# Side-chain swaps in a nanobody against an Okeania DUF2949 protein

The target is a DUF2949 domain-containing protein from Okeania.

Target sequence: MEGDRKTTLFLNFLQEELAISAAAISVARKHSEASCGPLPMILWKFGMISLQQLQQIFDWHESYDSNTLCYDRPI

Starting nanobody, numbered sequentially along the chain: DVQLVESGGGLVQPGGSLRLSCAASGRTSSLYVMGWFRQAPGKEREFIGAIFLTWNWPYYALSEKGRFTISRDNSKNTLYLQMNSLRPEDTAVYYCAASRHMSLEDNEFDYWGQGTLVTVSS

Every effect here comes from comparing predicted interfaces, so structures and outcomes alike are computed rather than measured.

## Round 1: Trp55Phe

Binder Trp55, in CDR2, lies against a hydrophobic patch of target Pro38, Pro40, Met41, Leu54, Ile57 and Phe58. Under Trp55Phe, predicted affinity hardly moves, and the starting design remains the running best. Phenylalanine keeps the prolines and Met41, gives up the rest and reaches target His61, while binder Tyr32 adds packing against target Asp59. A single ring is apparently enough.

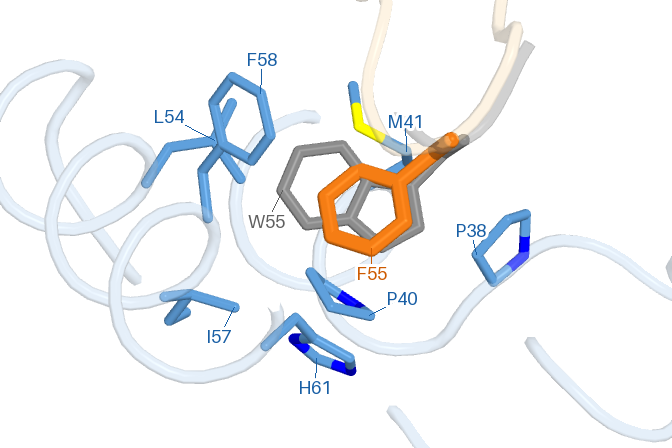
Trp55Phe, with the old side chain gray, the new one orange and target residues, including Pro38, Pro40, Met41 and His61, blue. In every panel, a dashed line is a polar contact in that particular model; a bond that most other predictions lack is treated as absent in the text.

## Round 2: Tyr32Asp

In CDR1, binder Tyr32 rests on target Gln55 and Phe58 and hydrogen-bonds to Asp59. With Tyr32Asp on the binder, computed affinity falls far below that of the running best. No reliable pose emerges. The swap removes a ring and would put a negative charge near target Asp59, and either could be costly.

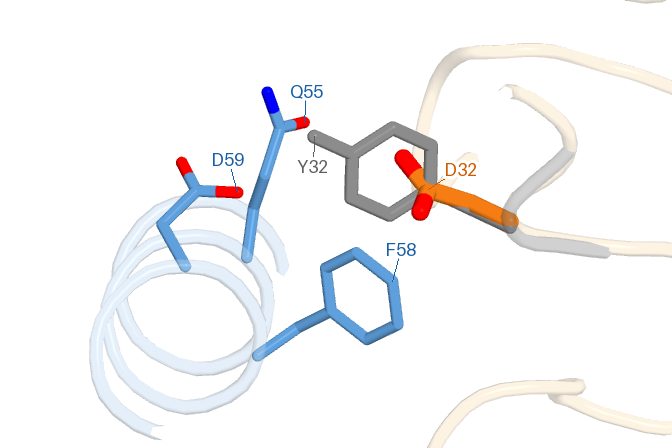
Tyr32Asp laid onto the earlier pose, beside target Gln55, Phe58 and Asp59.

## Round 3: Trp55Tyr

Tyrosine replaces binder Trp55, whose indole spans the target patch from Pro38 to Phe58. The variant is predicted to engage the target more strongly than the running best, and it is carried forward. Tyr55 touches target Pro38, Pro40, Met41 and Phe58 but not Leu54 or Ile57. Binder Phe52 also loses target Leu54, and binder Trp57 loses target Gly37. These losses don't explain the gain, though a smaller ring with a polar tip may fit more comfortably.

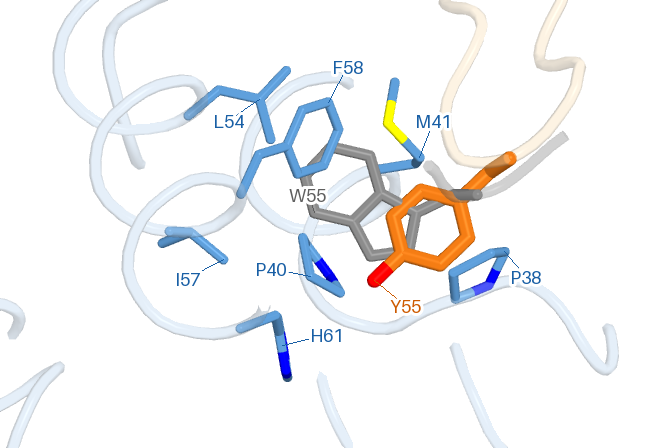
Trp55Tyr among target Pro38, Pro40, Met41, Leu54, Ile57 and Phe58.

## Round 4: Tyr55Leu

Leucine takes the place of the binder's Tyr55 ring, which sits on target Pro38, Pro40, Met41 and Phe58. The modelled effect on affinity is severely detrimental. The variant cannot be placed with confidence. Prolines pack well against aromatic faces, and a short, branched chain is probably a poor substitute.

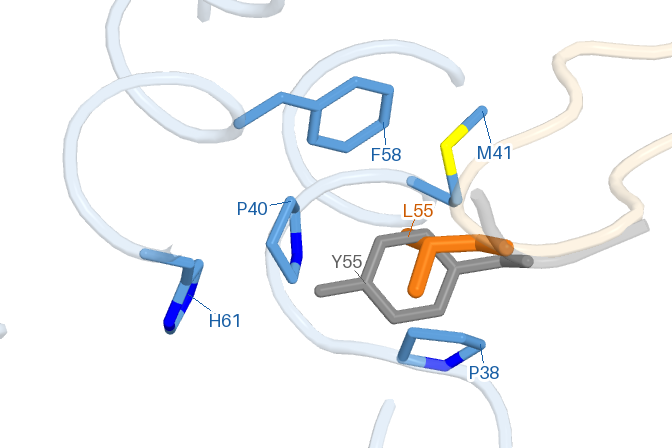
Tyr55Leu overlaid on the earlier pose, near target Pro38, Pro40, Met41 and Phe58.

## Round 5: Thr54Leu

Binder Thr54, in CDR2, touches only target Phe58. For Thr54Leu, predicted binding shows no clear movement either way, so threonine stays. Leucine keeps Phe58 and adds target His61, while binder Tyr32 gains packing on target Asp59 and binder Phe52 regains target Leu54. The extra contact brings no evident benefit in this design.

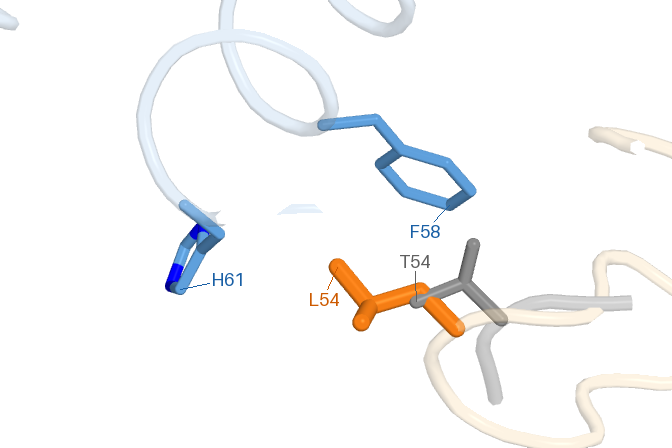
Thr54Leu beside target Phe58 and His61.

## Round 6: Tyr55Arg

Binder Tyr55 faces nonpolar partners in target Pro38, Pro40, Met41 and Phe58. Were the binder to take on Tyr55Arg, the expected result would be a large loss of binding. There is no trustworthy pose to inspect, but a flexible, charged chain seems ill suited to this greasy patch.

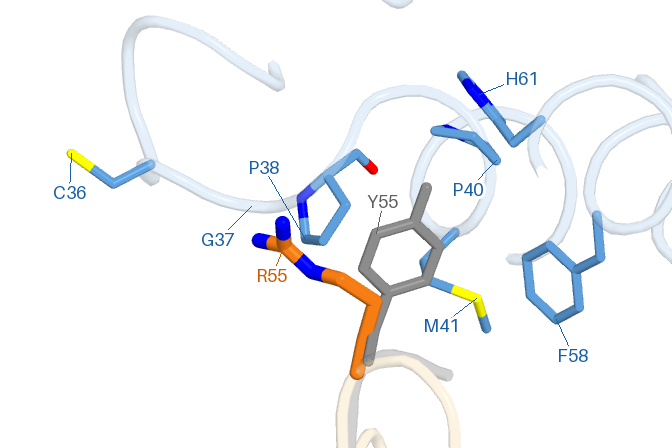
Tyr55Arg set on the earlier pose, with target Pro38, Pro40, Met41, Phe58 and His61.

## Round 7: Met102Val

In CDR3, binder Met102 contacts target Leu51, Leu54, Gln55 and Phe58, and its backbone hydrogen-bonds to Gln55. Under Met102Val, predicted affinity moves upward, giving a new running best. Valine preserves all those contacts, while binder Tyr32 reaches target Glu62 and binder Phe52 regains target Leu54. A compact hydrophobic side chain may let the neighbouring loops settle better against the target helix.

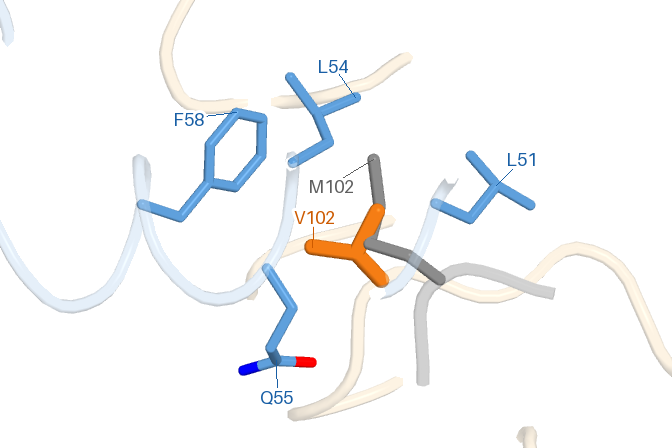
Met102Val against target Leu51, Leu54, Gln55 and Phe58.

## Round 8: Tyr55Met

In the running best, binder Tyr55 now touches target Pro38, Pro40, Met41, Phe58 and Ile75, with hydrogen bonds to His61 and the Ile75 backbone. With Tyr55Met, computed affinity is greatly decreased. The complex has no dependable pose. Methionine offers neither ring nor hydroxyl, and like leucine it suggests that hydrophobicity alone is insufficient here.

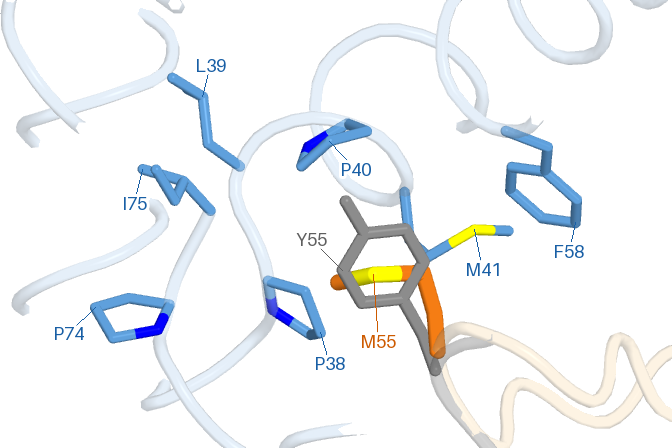
Tyr55Met laid onto the earlier pose, among target Pro38, Pro40, Met41, Phe58 and Ile75.

## Round 9: Trp57Phe

Binder Trp57, in CDR2, covers target Pro38 and Met41. The Trp57Phe variant is predicted to engage the target less strongly than the running best. Phenylalanine holds Met41 and finds target Lys45 but lets go of Pro38, and binder Tyr32 loses target Glu62. The broader indole is probably needed to cover the proline and methionine together.

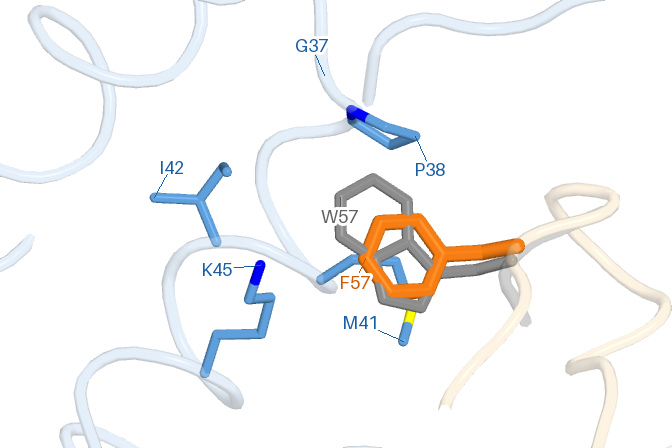
Trp57Phe near target Pro38, Met41 and Lys45.

## Round 10: Leu53Phe

Binder Leu53 lies in CDR2 between two interface residues but makes no consistent target contact. The expected effect of Leu53Phe on affinity is detrimental. Phenylalanine finds no stable partner either, while binder Tyr32 loses target Glu62 and binder Phe52 loses target Leu54. The cost looks indirect, perhaps from the bulkier ring nudging the loops.

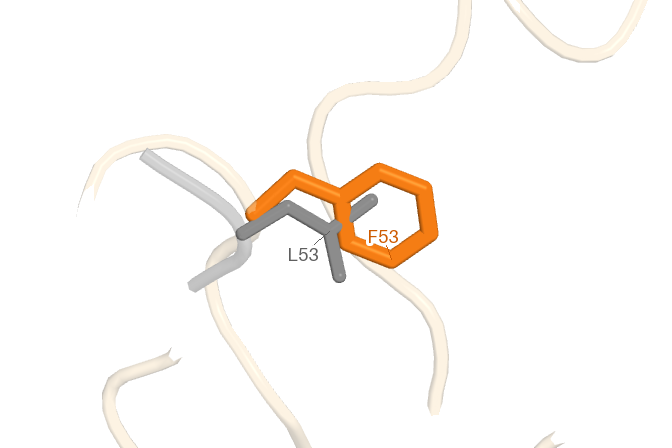
Leu53Phe, with no target residue close enough to draw.

## Round 11: Tyr59Leu

At the end of CDR2, binder Tyr59 leans on target Trp44. For Tyr59Leu, predicted binding heads steeply downward. The binder's placement becomes uncertain. Leucine presumably cannot reproduce the packing between the two aromatic side chains, which seems to matter even though Trp44 is the tyrosine's only partner.

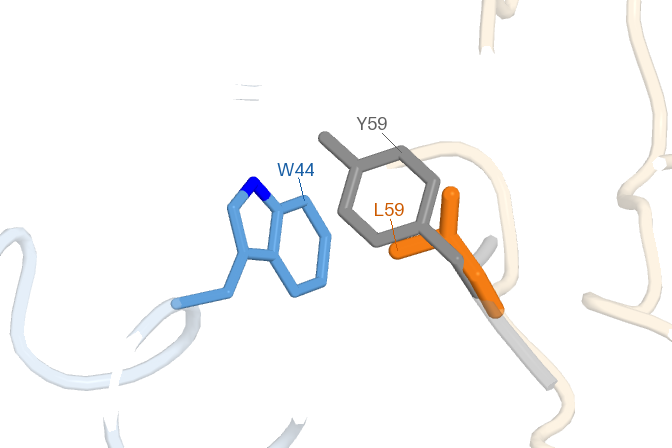
Tyr59Leu beside target Trp44.

## Round 12: Val102Lys

Binder Val102 nestles among target Leu51, Leu54, Gln55 and Phe58. Were the binder to take on Val102Lys, the modelled result would be a severe loss of binding. No convincing pose is found. Lysine would bring a charge into a largely hydrophobic site, a likelier problem than its length, since methionine is accommodated.

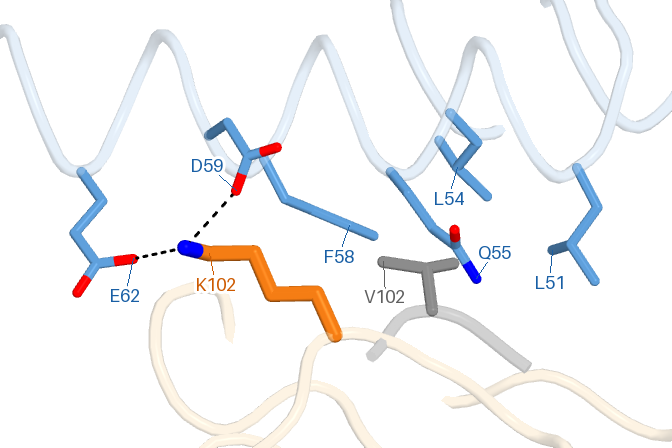
Val102Lys with target Leu51, Leu54, Gln55, Phe58, Asp59 and Glu62.

## Round 13: Tyr59Trp

This swap enlarges the ring of binder Tyr59, the partner of target Trp44. Under Tyr59Trp, predicted affinity drops sharply. The pose is too uncertain to read contacts from. Taken with the leucine result, this suggests that the site depends on tyrosine's size and shape, or possibly its hydroxyl, beyond simple aromaticity.

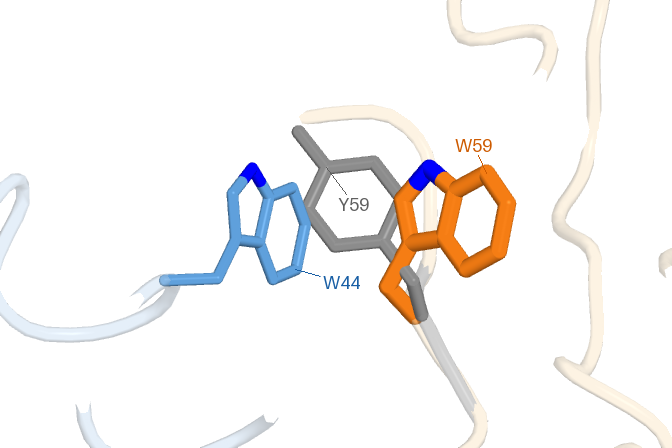
Tyr59Trp overlaid on the earlier pose, next to target Trp44.

## Round 14: Tyr55Phe

Binder Tyr55 packs into the patch around target Pro40 and hydrogen-bonds to target His61 and the Ile75 backbone. With Tyr55Phe, which removes only the hydroxyl, computed affinity is decreased relative to the running best. The ring touches target Pro38, Pro40, Met41, Phe58 and His61, but the hydrogen bonds and Ile75 contact are gone. The loss is milder than with leucine, arginine or methionine, so the ring probably does most of the work and the hydroxyl adds to it.

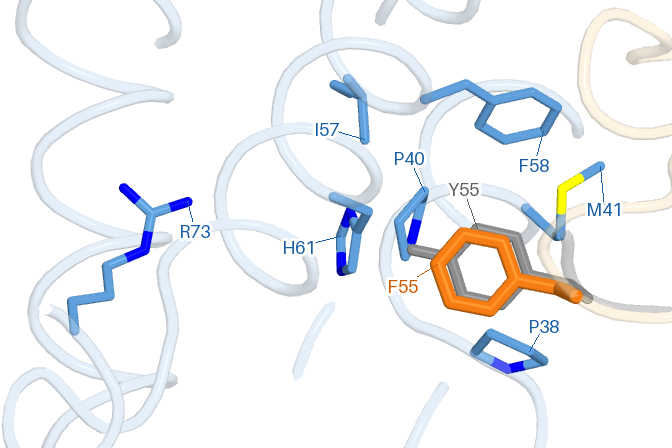
Tyr55Phe among target Pro38, Pro40, Met41, Phe58 and His61.

## Round 15: Val102Thr

Threonine puts a hydroxyl in place of one methyl of binder Val102, which contacts target Leu51, Leu54, Gln55 and Phe58. The variant is predicted to engage the target far less strongly than the running best. Thr102 retains Gln55 and Phe58, including the backbone hydrogen bond, and forms another to the backbone of target Leu51. However, it stops packing against both leucines, and the pose shifts. The new bond apparently cannot repay the lost hydrophobic fit.

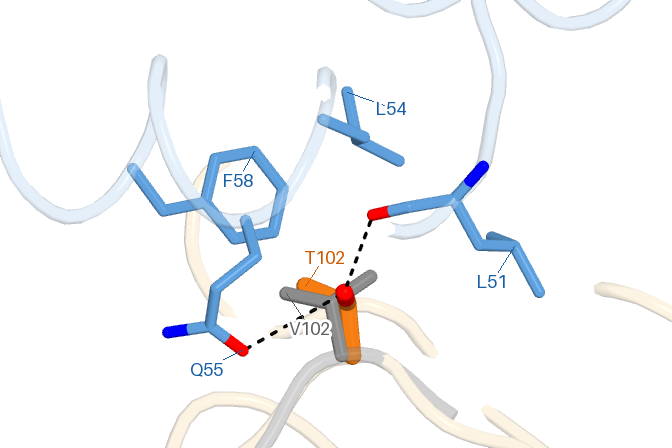
Val102Thr against target Leu51, Leu54, Gln55 and Phe58.

## Round 16: Thr54Leu

Binder Thr54 still touches only target Phe58, and leucine now replaces it in a design carrying Val102. The predicted effect on affinity is beneficial, and this variant becomes the running best. The leucine contacts target Phe58, His61 and Pro74. Binder Tyr55 also reaches Pro74, and binder Tyr32 trades packing on target Glu62 for a hydrogen bond. The same swap makes little difference alongside Met102 in round 5, so Val102 may seat the binder where the longer side chain becomes useful.

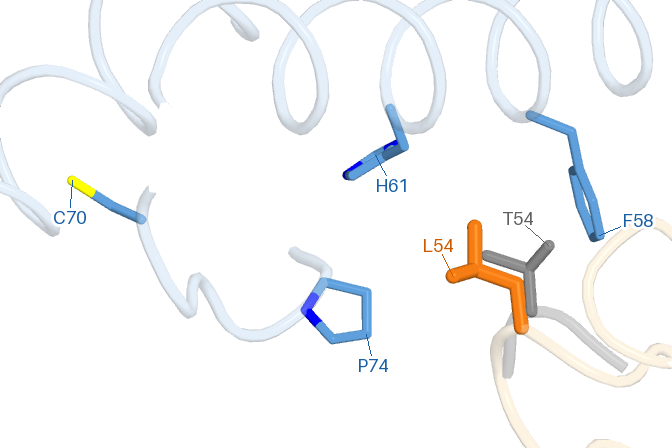
Thr54Leu with target Phe58, His61, Cys70 and Pro74.

## Round 17: Phe52Glu

Binder Phe52, in CDR2, is surrounded by target Met41, Trp44, Leu51, Leu54 and Phe58. For Phe52Glu, modelled binding runs far downward. No reliable arrangement of the complex results. The likely reason is that the swap strips a ring from the hydrophobic centre of the interface and would bury a carboxylate there.

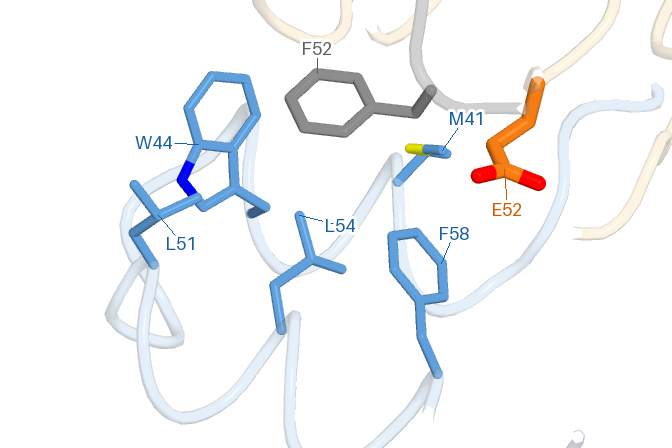
Phe52Glu amid target Met41, Trp44, Leu51, Leu54 and Phe58.

## Round 18: Leu104Val

Binder Leu104, in CDR3, rests against target Trp44 and Leu51. Were the binder to take on Leu104Val, the expected result would be a loss of binding. Valine makes no lasting target contact, and binder Phe52 loses target Leu51. The shorter side chain probably just fails to reach.

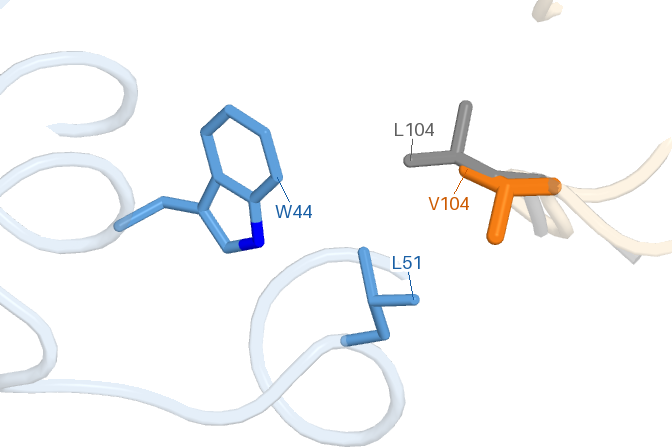
Leu104Val near target Trp44 and Leu51.

## The design with Thr54Leu, Trp55Tyr and Met102Val

The overall best is the round 16 design, which carries these three swaps and is predicted to bind far better than the start.

Its sequence: DVQLVESGGGLVQPGGSLRLSCAASGRTSSLYVMGWFRQAPGKEREFIGAIFLLYNWPYYALSEKGRFTISRDNSKNTLYLQMNSLRPEDTAVYYCAASRHVSLEDNEFDYWGQGTLVTVSS

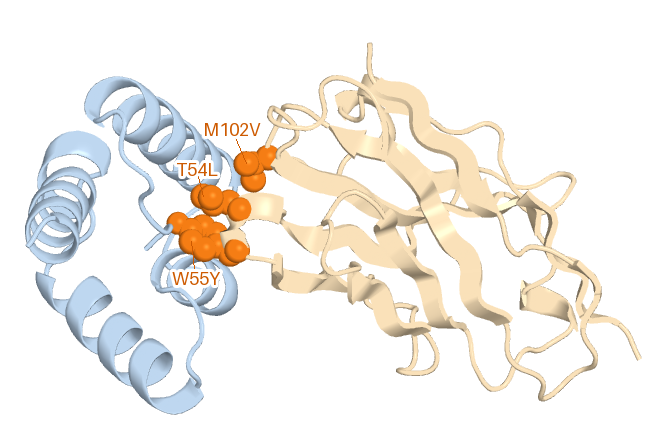
The whole final complex, with the target pale blue, the binder pale orange and the side chains that differ from the start as orange spheres.

## What this target wants from a binder

The predictions favor a closely fitted, mostly hydrophobic surface over target Met41, Trp44, Leu51, Leu54 and Phe58 and the nearby prolines. The binder's CDR2 supplies much of it, with Phe52 in the centre, Trp57 across target Pro38 and Met41, and Tyr59 on target Trp44. Binder position 55 calls for an aromatic ring, preferably tyrosine, which can also hydrogen-bond to the backbone of target Ile75. In CDR1, Tyr32 combines packing with hydrogen bonds to target Asp59 and Glu62.

In CDR3, the predictions favor a compact, nonpolar valine at 102, its backbone bonded to target Gln55, and the longer reach of leucine at 104. Leucine at binder position 54 helps once Val102 is present, so a neutral swap can merit another look after the interface changes.

They argue against the charged residues tried at binder positions 32, 52, 55 and 102, nonaromatic chains at 55, and even a small polar group at 102. Size matters as well: the favored designs avoid shrinking Trp57 or Leu104, enlarging Leu53, or exchanging Tyr59 for either leucine or tryptophan.